The target is the putative Se/S carrier protein-like domain-containing protein from Bacillota.

Target sequence: MKEKQFGVITFKSTHYAIKGDLIFKEHNINYRTIPTPREITRSCGLAIKFDLEDTDLVRDIIEKNQLTVEGIFKLIKDDQGYKAEKLN

Starting nanobody, numbered sequentially along the chain: QVQLVESGGGLVQPGGSLRLSCAASGISFSIVDVGWYRQAPGKQRELVARSSFTGRTDYADSVKGRFTISRDNDKSTVYLQMNSLKPEDTAVYYCNILVPTVDDDDEYESWGQGTQVTVSS

This is the structural model for those sequences.
Amino acid sequence: MKEKQFGVITFKSTHYAIKGDLIFKEHNINYRTIPTPREITRSCGLAIKFDLEDTDLVRDIIEKNQLTVEGIFKLIKDDQGYKAEKLN
Amino acid sequence: QVQLVESGGGLVQPGGSLRLSCAASGISFSIVDVGWYRQAPGKQRELVARSSFTGRTDYADSVKGRFTISRDNDKSTVYLQMNSLKPEDTAVYYCNILVPTVDDDDEYESWGQGTQVTVSS
């Protein structure tokens, strides 16, 4: 079985998620705004996915643009579904 | 199972207006990107208008200022208001939805059957 892994940024509200989308659009990283994965609870309905290899760059972008985020997660996909692990 | 049903097409004279509707069933509309594409005989299908679930819209240059995409998430319906129609707008118009996911390989895309728009004097 092949295991896939993804980075996910979560937000307290859709307002902050939309700001995140605008900020990351101006940076040269692979990202996409997605519905928040069900495995991540107590978050708004929008999240941003990114490649885990870019985690340090993503943290730098968040900090330098003063983007308010709720959390940064690693999602692991295998043959039984998704599991979420908070990064910080 | 997601189903998309377009309506509102027809025959209209140049300068006229039509409003296309696309009703979706089997999916929550608040987390989907929606759009309208068109295909004229002998041509490839092309983007006309797209509305992302983040609130952004995008239009083909040939329709900017004349067409307006809108959506009603409560009714799971997307609309295309087409004004100042020209003969070159003649095509089959298709409704499209895309559900992004964390894994791009799992993205779900669905198309309607299409509705004919004919602009002829």

All structures and outcomes here are model predictions, untested by experiment.

Consider the binder mutations I31L in CDR1 and D104Q and E107D in CDR3, which together are predicted to improve binding. L31 keeps the contact with target P35 and also reaches L46. Q104 gives up salt bridges to target R32 and K49 and rests against R32 instead, while D107 preserves its bridge to R32. The backbone hydrogen bond from binder V102 to target K49 gives way to one from T101 to R32. No single mutation can be credited, and all three carry forward.

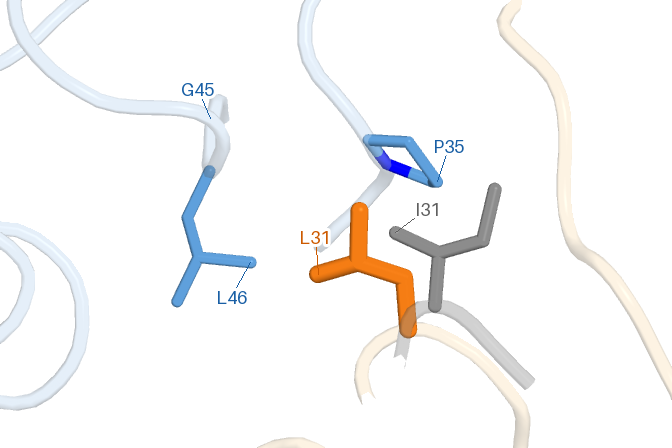
I31L near target P35, G45 and L46, with the old side chain in gray, the new one in orange and target residues in blue. The close-ups each come from a single predicted structure, whose polar contacts are dashed; the description keeps to bonds found in a majority of the models.

With V102W in place, the binder is predicted to fall far behind the best design so far. V102 sits among target F6, I34, K49, L75 and Y82, and the variant has no reliable pose. Tryptophan is probably too bulky for this largely hydrophobic pocket.

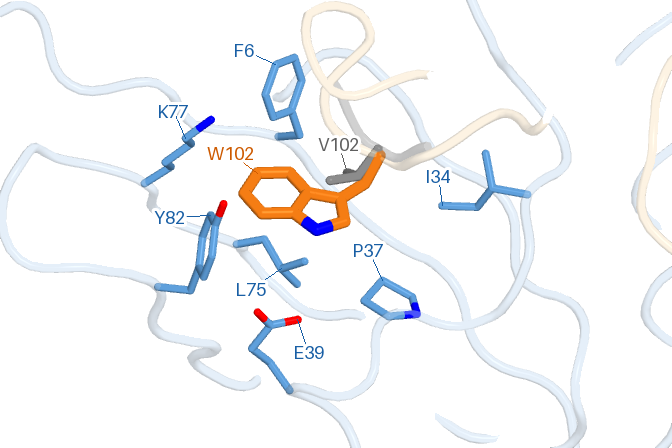
V102W with target F6, I34, L75 and Y82.

L31V is binding-neutral in the model. The shorter valine loses target L46 but keeps P35, suggesting that the extra reach matters little. L31 stays.

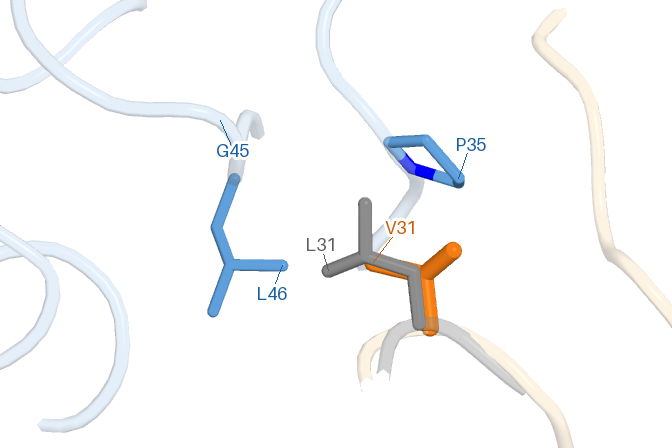
L31V with target P35, G45 and L46.

Versus the best design so far, the variant with R56D in CDR2, D106Y and D107W is predicted to be a much weaker binder. The original side chains form salt bridges with target D21, K77 and R32, respectively. The mutations remove all three pairings and put a negative charge near D21. The model cannot place this variant with confidence, and the trial does not separate the causes.

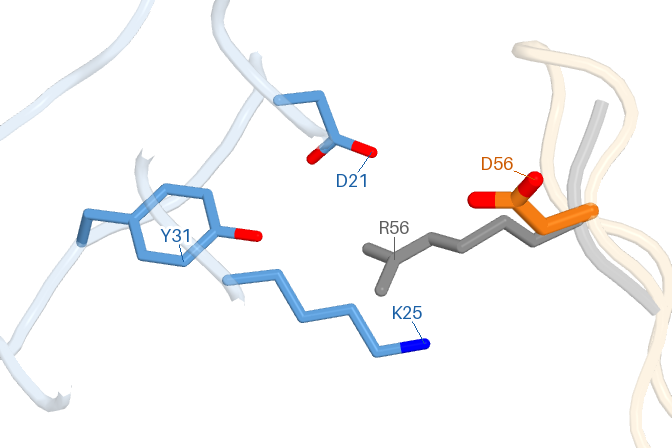
R56D laid onto the earlier design's pose, with target D21, K25 and Y31.

Summary for D105W: a large predicted setback. Binder D105 pairs with target K4, and with tryptophan there, no dependable binding mode emerges. The lost charge, the added bulk or both may be responsible.

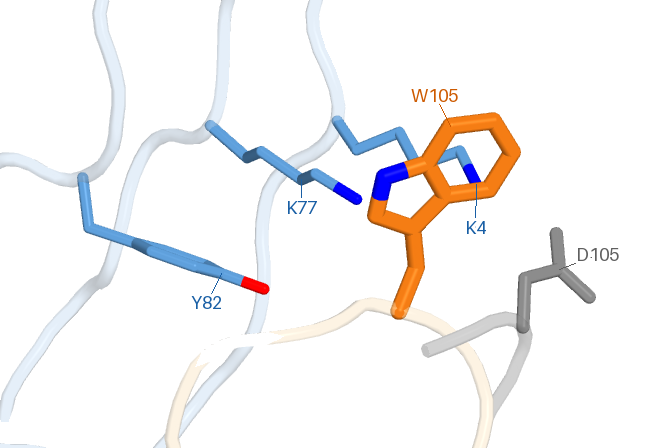
D105W laid onto the earlier design's pose, with target K4, K77 and Y82.

For D106Y on its own, computed binding is far weaker than that of the best design so far. Tyrosine cannot replace the salt bridge to target K77, and the pose is again uncertain. This mutation could by itself account for the triple mutant's result, leaving the effects of R56D and D107W unknown.

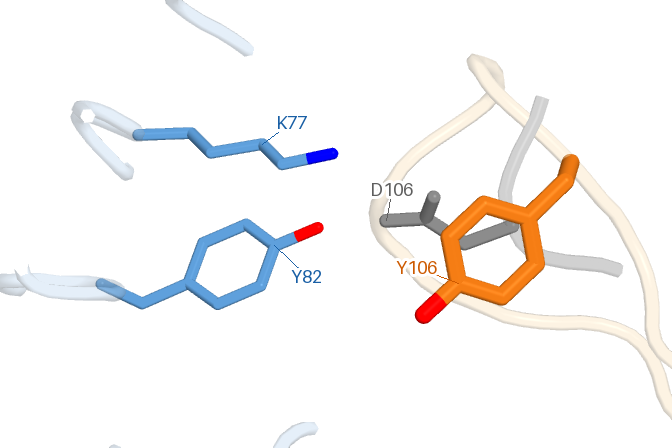
D106Y laid onto the earlier design's pose, with target K77 and Y82.

Consider T54F in CDR2, which is predicted to strengthen binding. Threonine touches target D21 and T33, and phenylalanine keeps both while extending to L46, plausibly burying more nonpolar surface. Nearby, binder R56 gains a hydrogen bond to target Y31 and binder D58 a salt bridge to K25, although binder P100 eases away from I34 and P35. F54 carries forward.

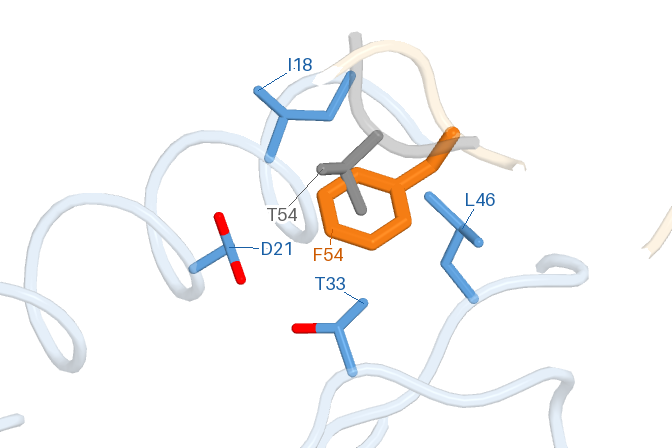
T54F with target I18, D21, T33 and L46.

With P100Y in CDR3, the modelled binder greatly underperforms the best design so far. Proline only grazes target R32, I34 and P35, whereas tyrosine packs against the last two. But the pose shifts: binder T101 loses its backbone hydrogen bond to R32, and V102 loses target F6 and I34. Proline's value may lie in shaping the loop for its neighbors.

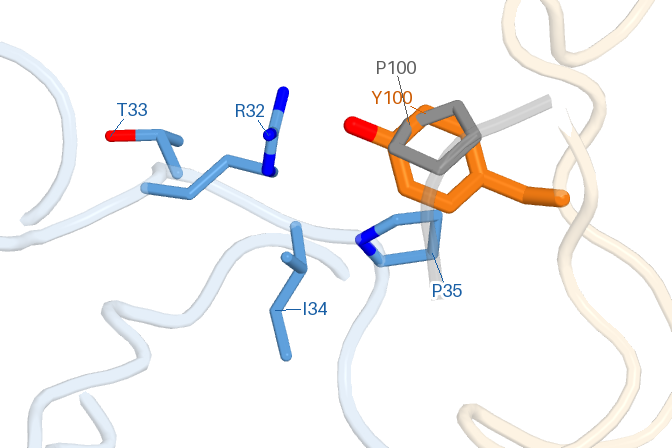
P100Y with target R32, T33, I34 and P35.

The combination of F54S, R56Q and D103S is a heavy predicted loss for binding. It removes the ring lying against target L46, the charge pairing with D21, and the aspartate bridging K4 and K77. No convincing pose remains, and the damage cannot be assigned to any one mutation.

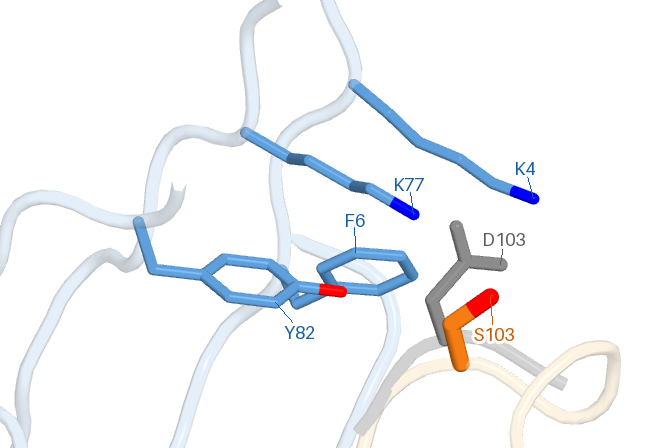
D103S with target K4, F6, K77 and Y82.

Versus the best design so far, the V102I variant is expected to bind about equally well. Isoleucine keeps all of valine's pocket contacts and adds target V8. An extra methylene apparently fits but brings no clear benefit, so V102 stays.

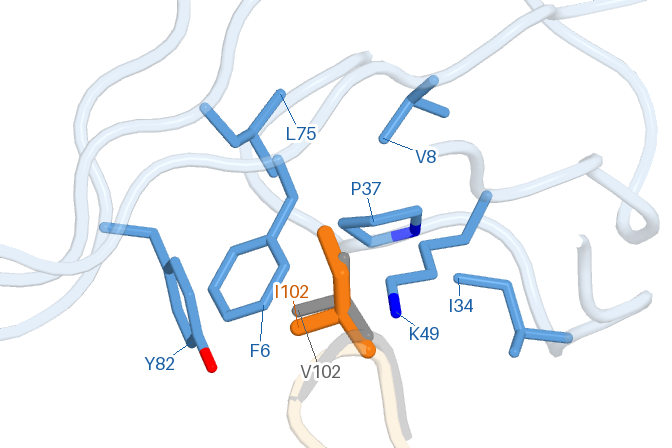
V102I with target F6, V8, I34, K49, L75 and Y82.

Summary for D106E: a neutral change in the prediction. Glutamate retains the salt bridge to target K77 and adds a hydrogen bond to Y82. Set beside the tyrosine result, this suggests that charge matters more here than exact length. D106 stays.

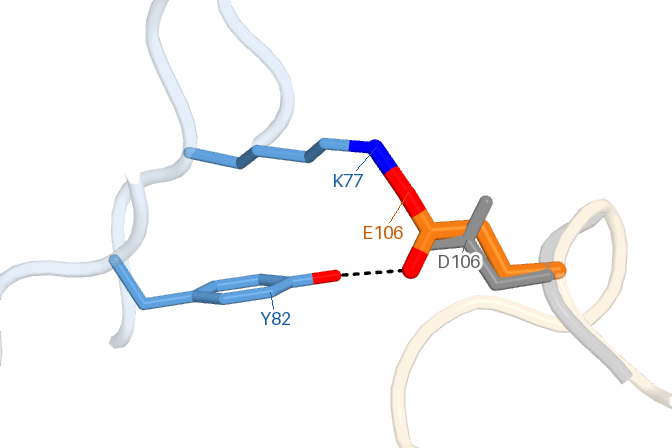
D106E with target K77 and Y82.

For F53L in CDR2, predicted binding is stronger than that of the best design so far. Leucine touches the same target residues as phenylalanine: T33, I34, P35 and L46. The difference appears next door, where binder F54 now also reaches target A17, A47 and I48, while R56 loses its hydrogen bond to Y31. The smaller side chain may let the loop settle more closely. L53 carries forward.

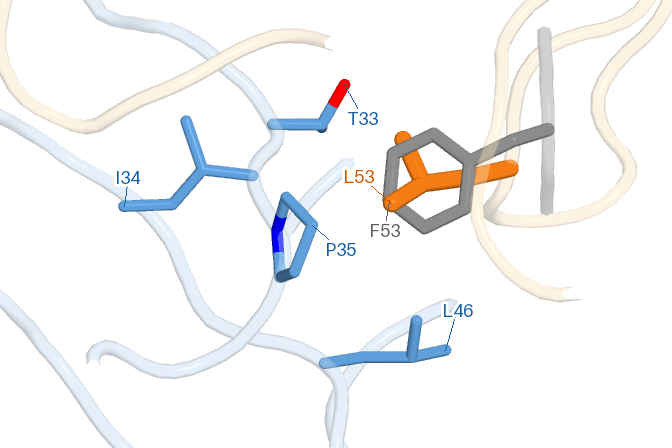
F53L with target T33, I34, P35 and L46.

Consider F54T, T101L and Y108E, which together leave predicted binding about the same. T54 loses target A17, L46, A47 and I48 but forms a hydrogen bond to D21, and binder L31 picks up L46. L101 keeps the backbone bond to target R32, and neither residue at binder position 108 makes a lasting contact. The new contacts may offset the lost ring, though the effects cannot be separated. None of these mutations is kept.

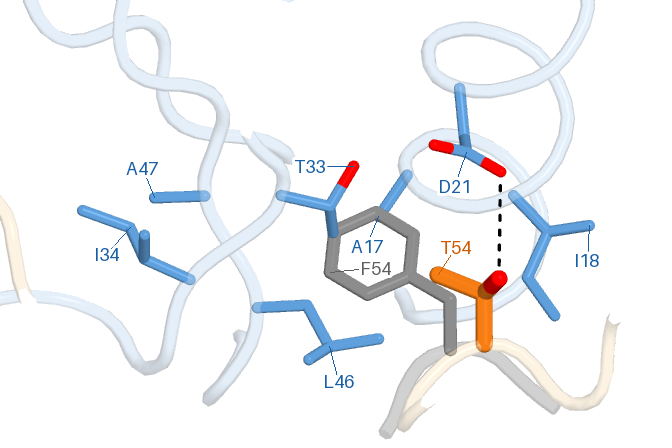
F54T with target A17, D21, T33, L46 and A47.

With L53F, F54L and D106E in place, the binder is predicted to do far worse than the best design so far. F53 lacks leucine's contact with target P35, and L54 touches only D21 and T33. E106 still pairs with target K77, but binder D103 no longer does. Since D106E was neutral alone and L53F undoes an earlier gain, the CDR2 pair is the likelier cause.

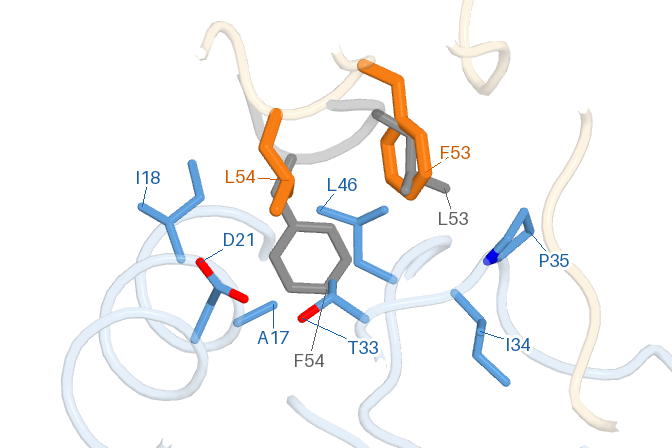
F54L and L53F with target A17, D21, T33, I34, P35 and L46.

T101Y is a large loss for computed binding. Tyrosine keeps the backbone bond to target R32, packs against P37, R38 and Y82, and forms hydrogen bonds to E39 and the R38 backbone. Meanwhile, binder F54 loses target A47 and I48, and V102 loses I34. The new contacts may come at the price of how well both loops sit.

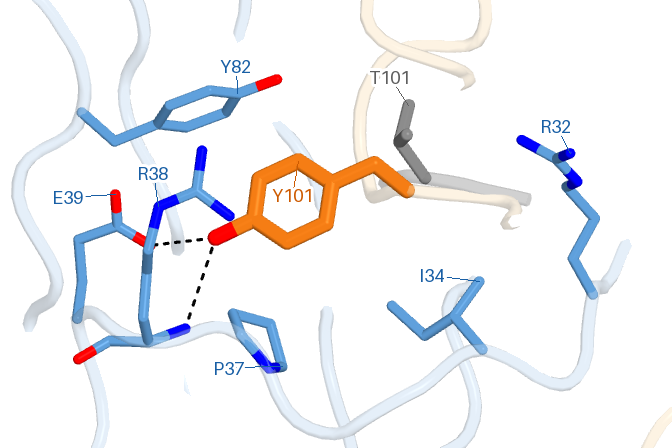
T101Y with target R32, P37, R38, E39 and Y82.

Versus the best design so far, which now includes L53 and F54, the L31V variant is again predicted to be an equally good binder. Here leucine and valine both touch only target P35, so little changes and L31 stays.

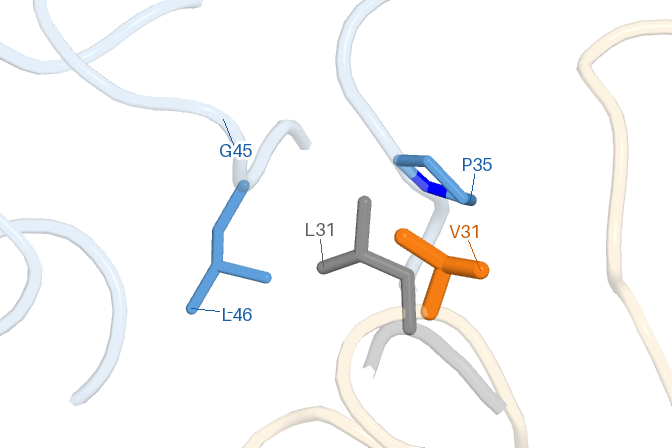
L31V with target P35, G45 and L46.

Summary for P100E: a major predicted setback. Glutamate gains a salt bridge to target R32 but gives up proline's contacts with I34 and P35, and binder Q104 loses R32. As with tyrosine, a new contact does not seem to make up for losing proline's constraint on the backbone.

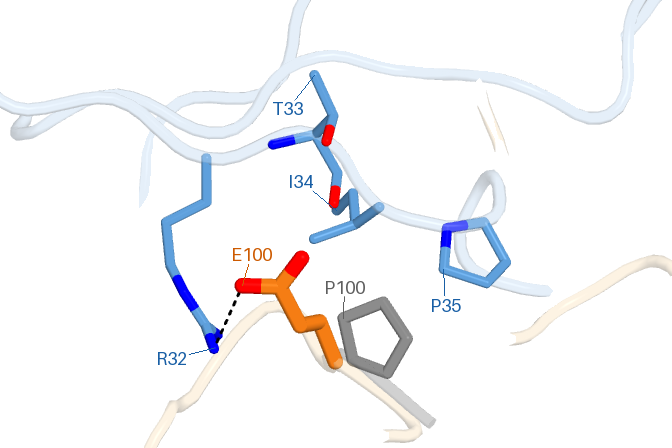
P100E with target R32, T33, I34 and P35.

For V102L, modelled binding is weaker than that of the best design so far. Leucine trades target K49 for P37, and binder D103 loses its salt bridge to K77. Since isoleucine is the same size and is tolerated, shape is the likely issue, with branching next to the backbone suiting this pocket. V102 stays.

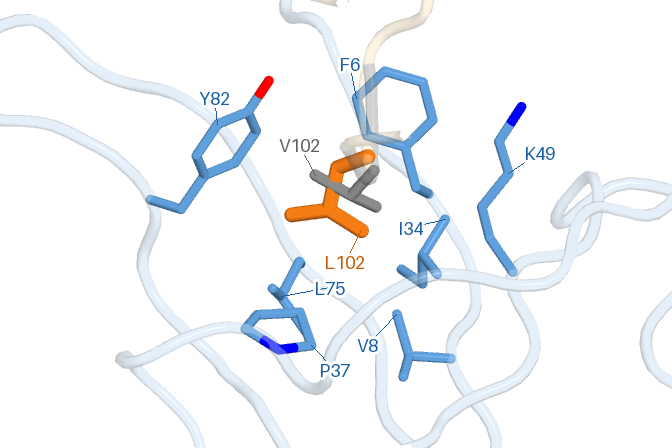
V102L with target F6, I34, P37, K49, L75 and Y82.

The best design overall carries I31L, F53L, T54F, D104Q and E107D. It is predicted to bind far better than the starting nanobody, and its interface is modelled with confidence.

Final sequence: QVQLVESGGGLVQPGGSLRLSCAASGISFSLVDVGWYRQAPGKQRELVARSSLFGRTDYADSVKGRFTISRDNDKSTVYLQMNSLKPEDTAVYYCNILVPTVDQDDDYESWGQGTQVTVSS

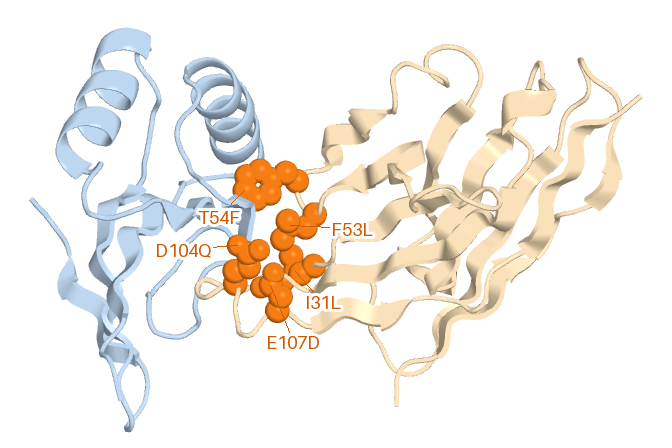
The final complex, with the target in pale blue, the binder in pale orange and side chains that differ from the start as orange spheres.

The predictions favor a binder that covers two hydrophobic patches and complements the charges around them. In CDR3, position 102 prefers valine or isoleucine for the pocket formed by target F6, I34, L75 and Y82, supported by P100 and the backbone bond from position 101 to target R32. In CDR2, L53 with F54 is favored against target T33, L46 and their neighbors, although threonine at 54 is tolerated in one combination. Binder position 31 accepts leucine or valine against target P35.

The favored design also keeps acidic residues at 103, 105 and 106 facing target K4 and K77, with either aspartate or glutamate serving at 106. Binder D107, R56 and D58 pair with target R32, D21 and K25, respectively, though their individual worth is untested. The predictions argue against aromatic replacements at 100, 101, 102, 105 and 106, glutamate at 100 and leucine at 102. Extra contacts are of little use when they unseat those already holding the loops in place.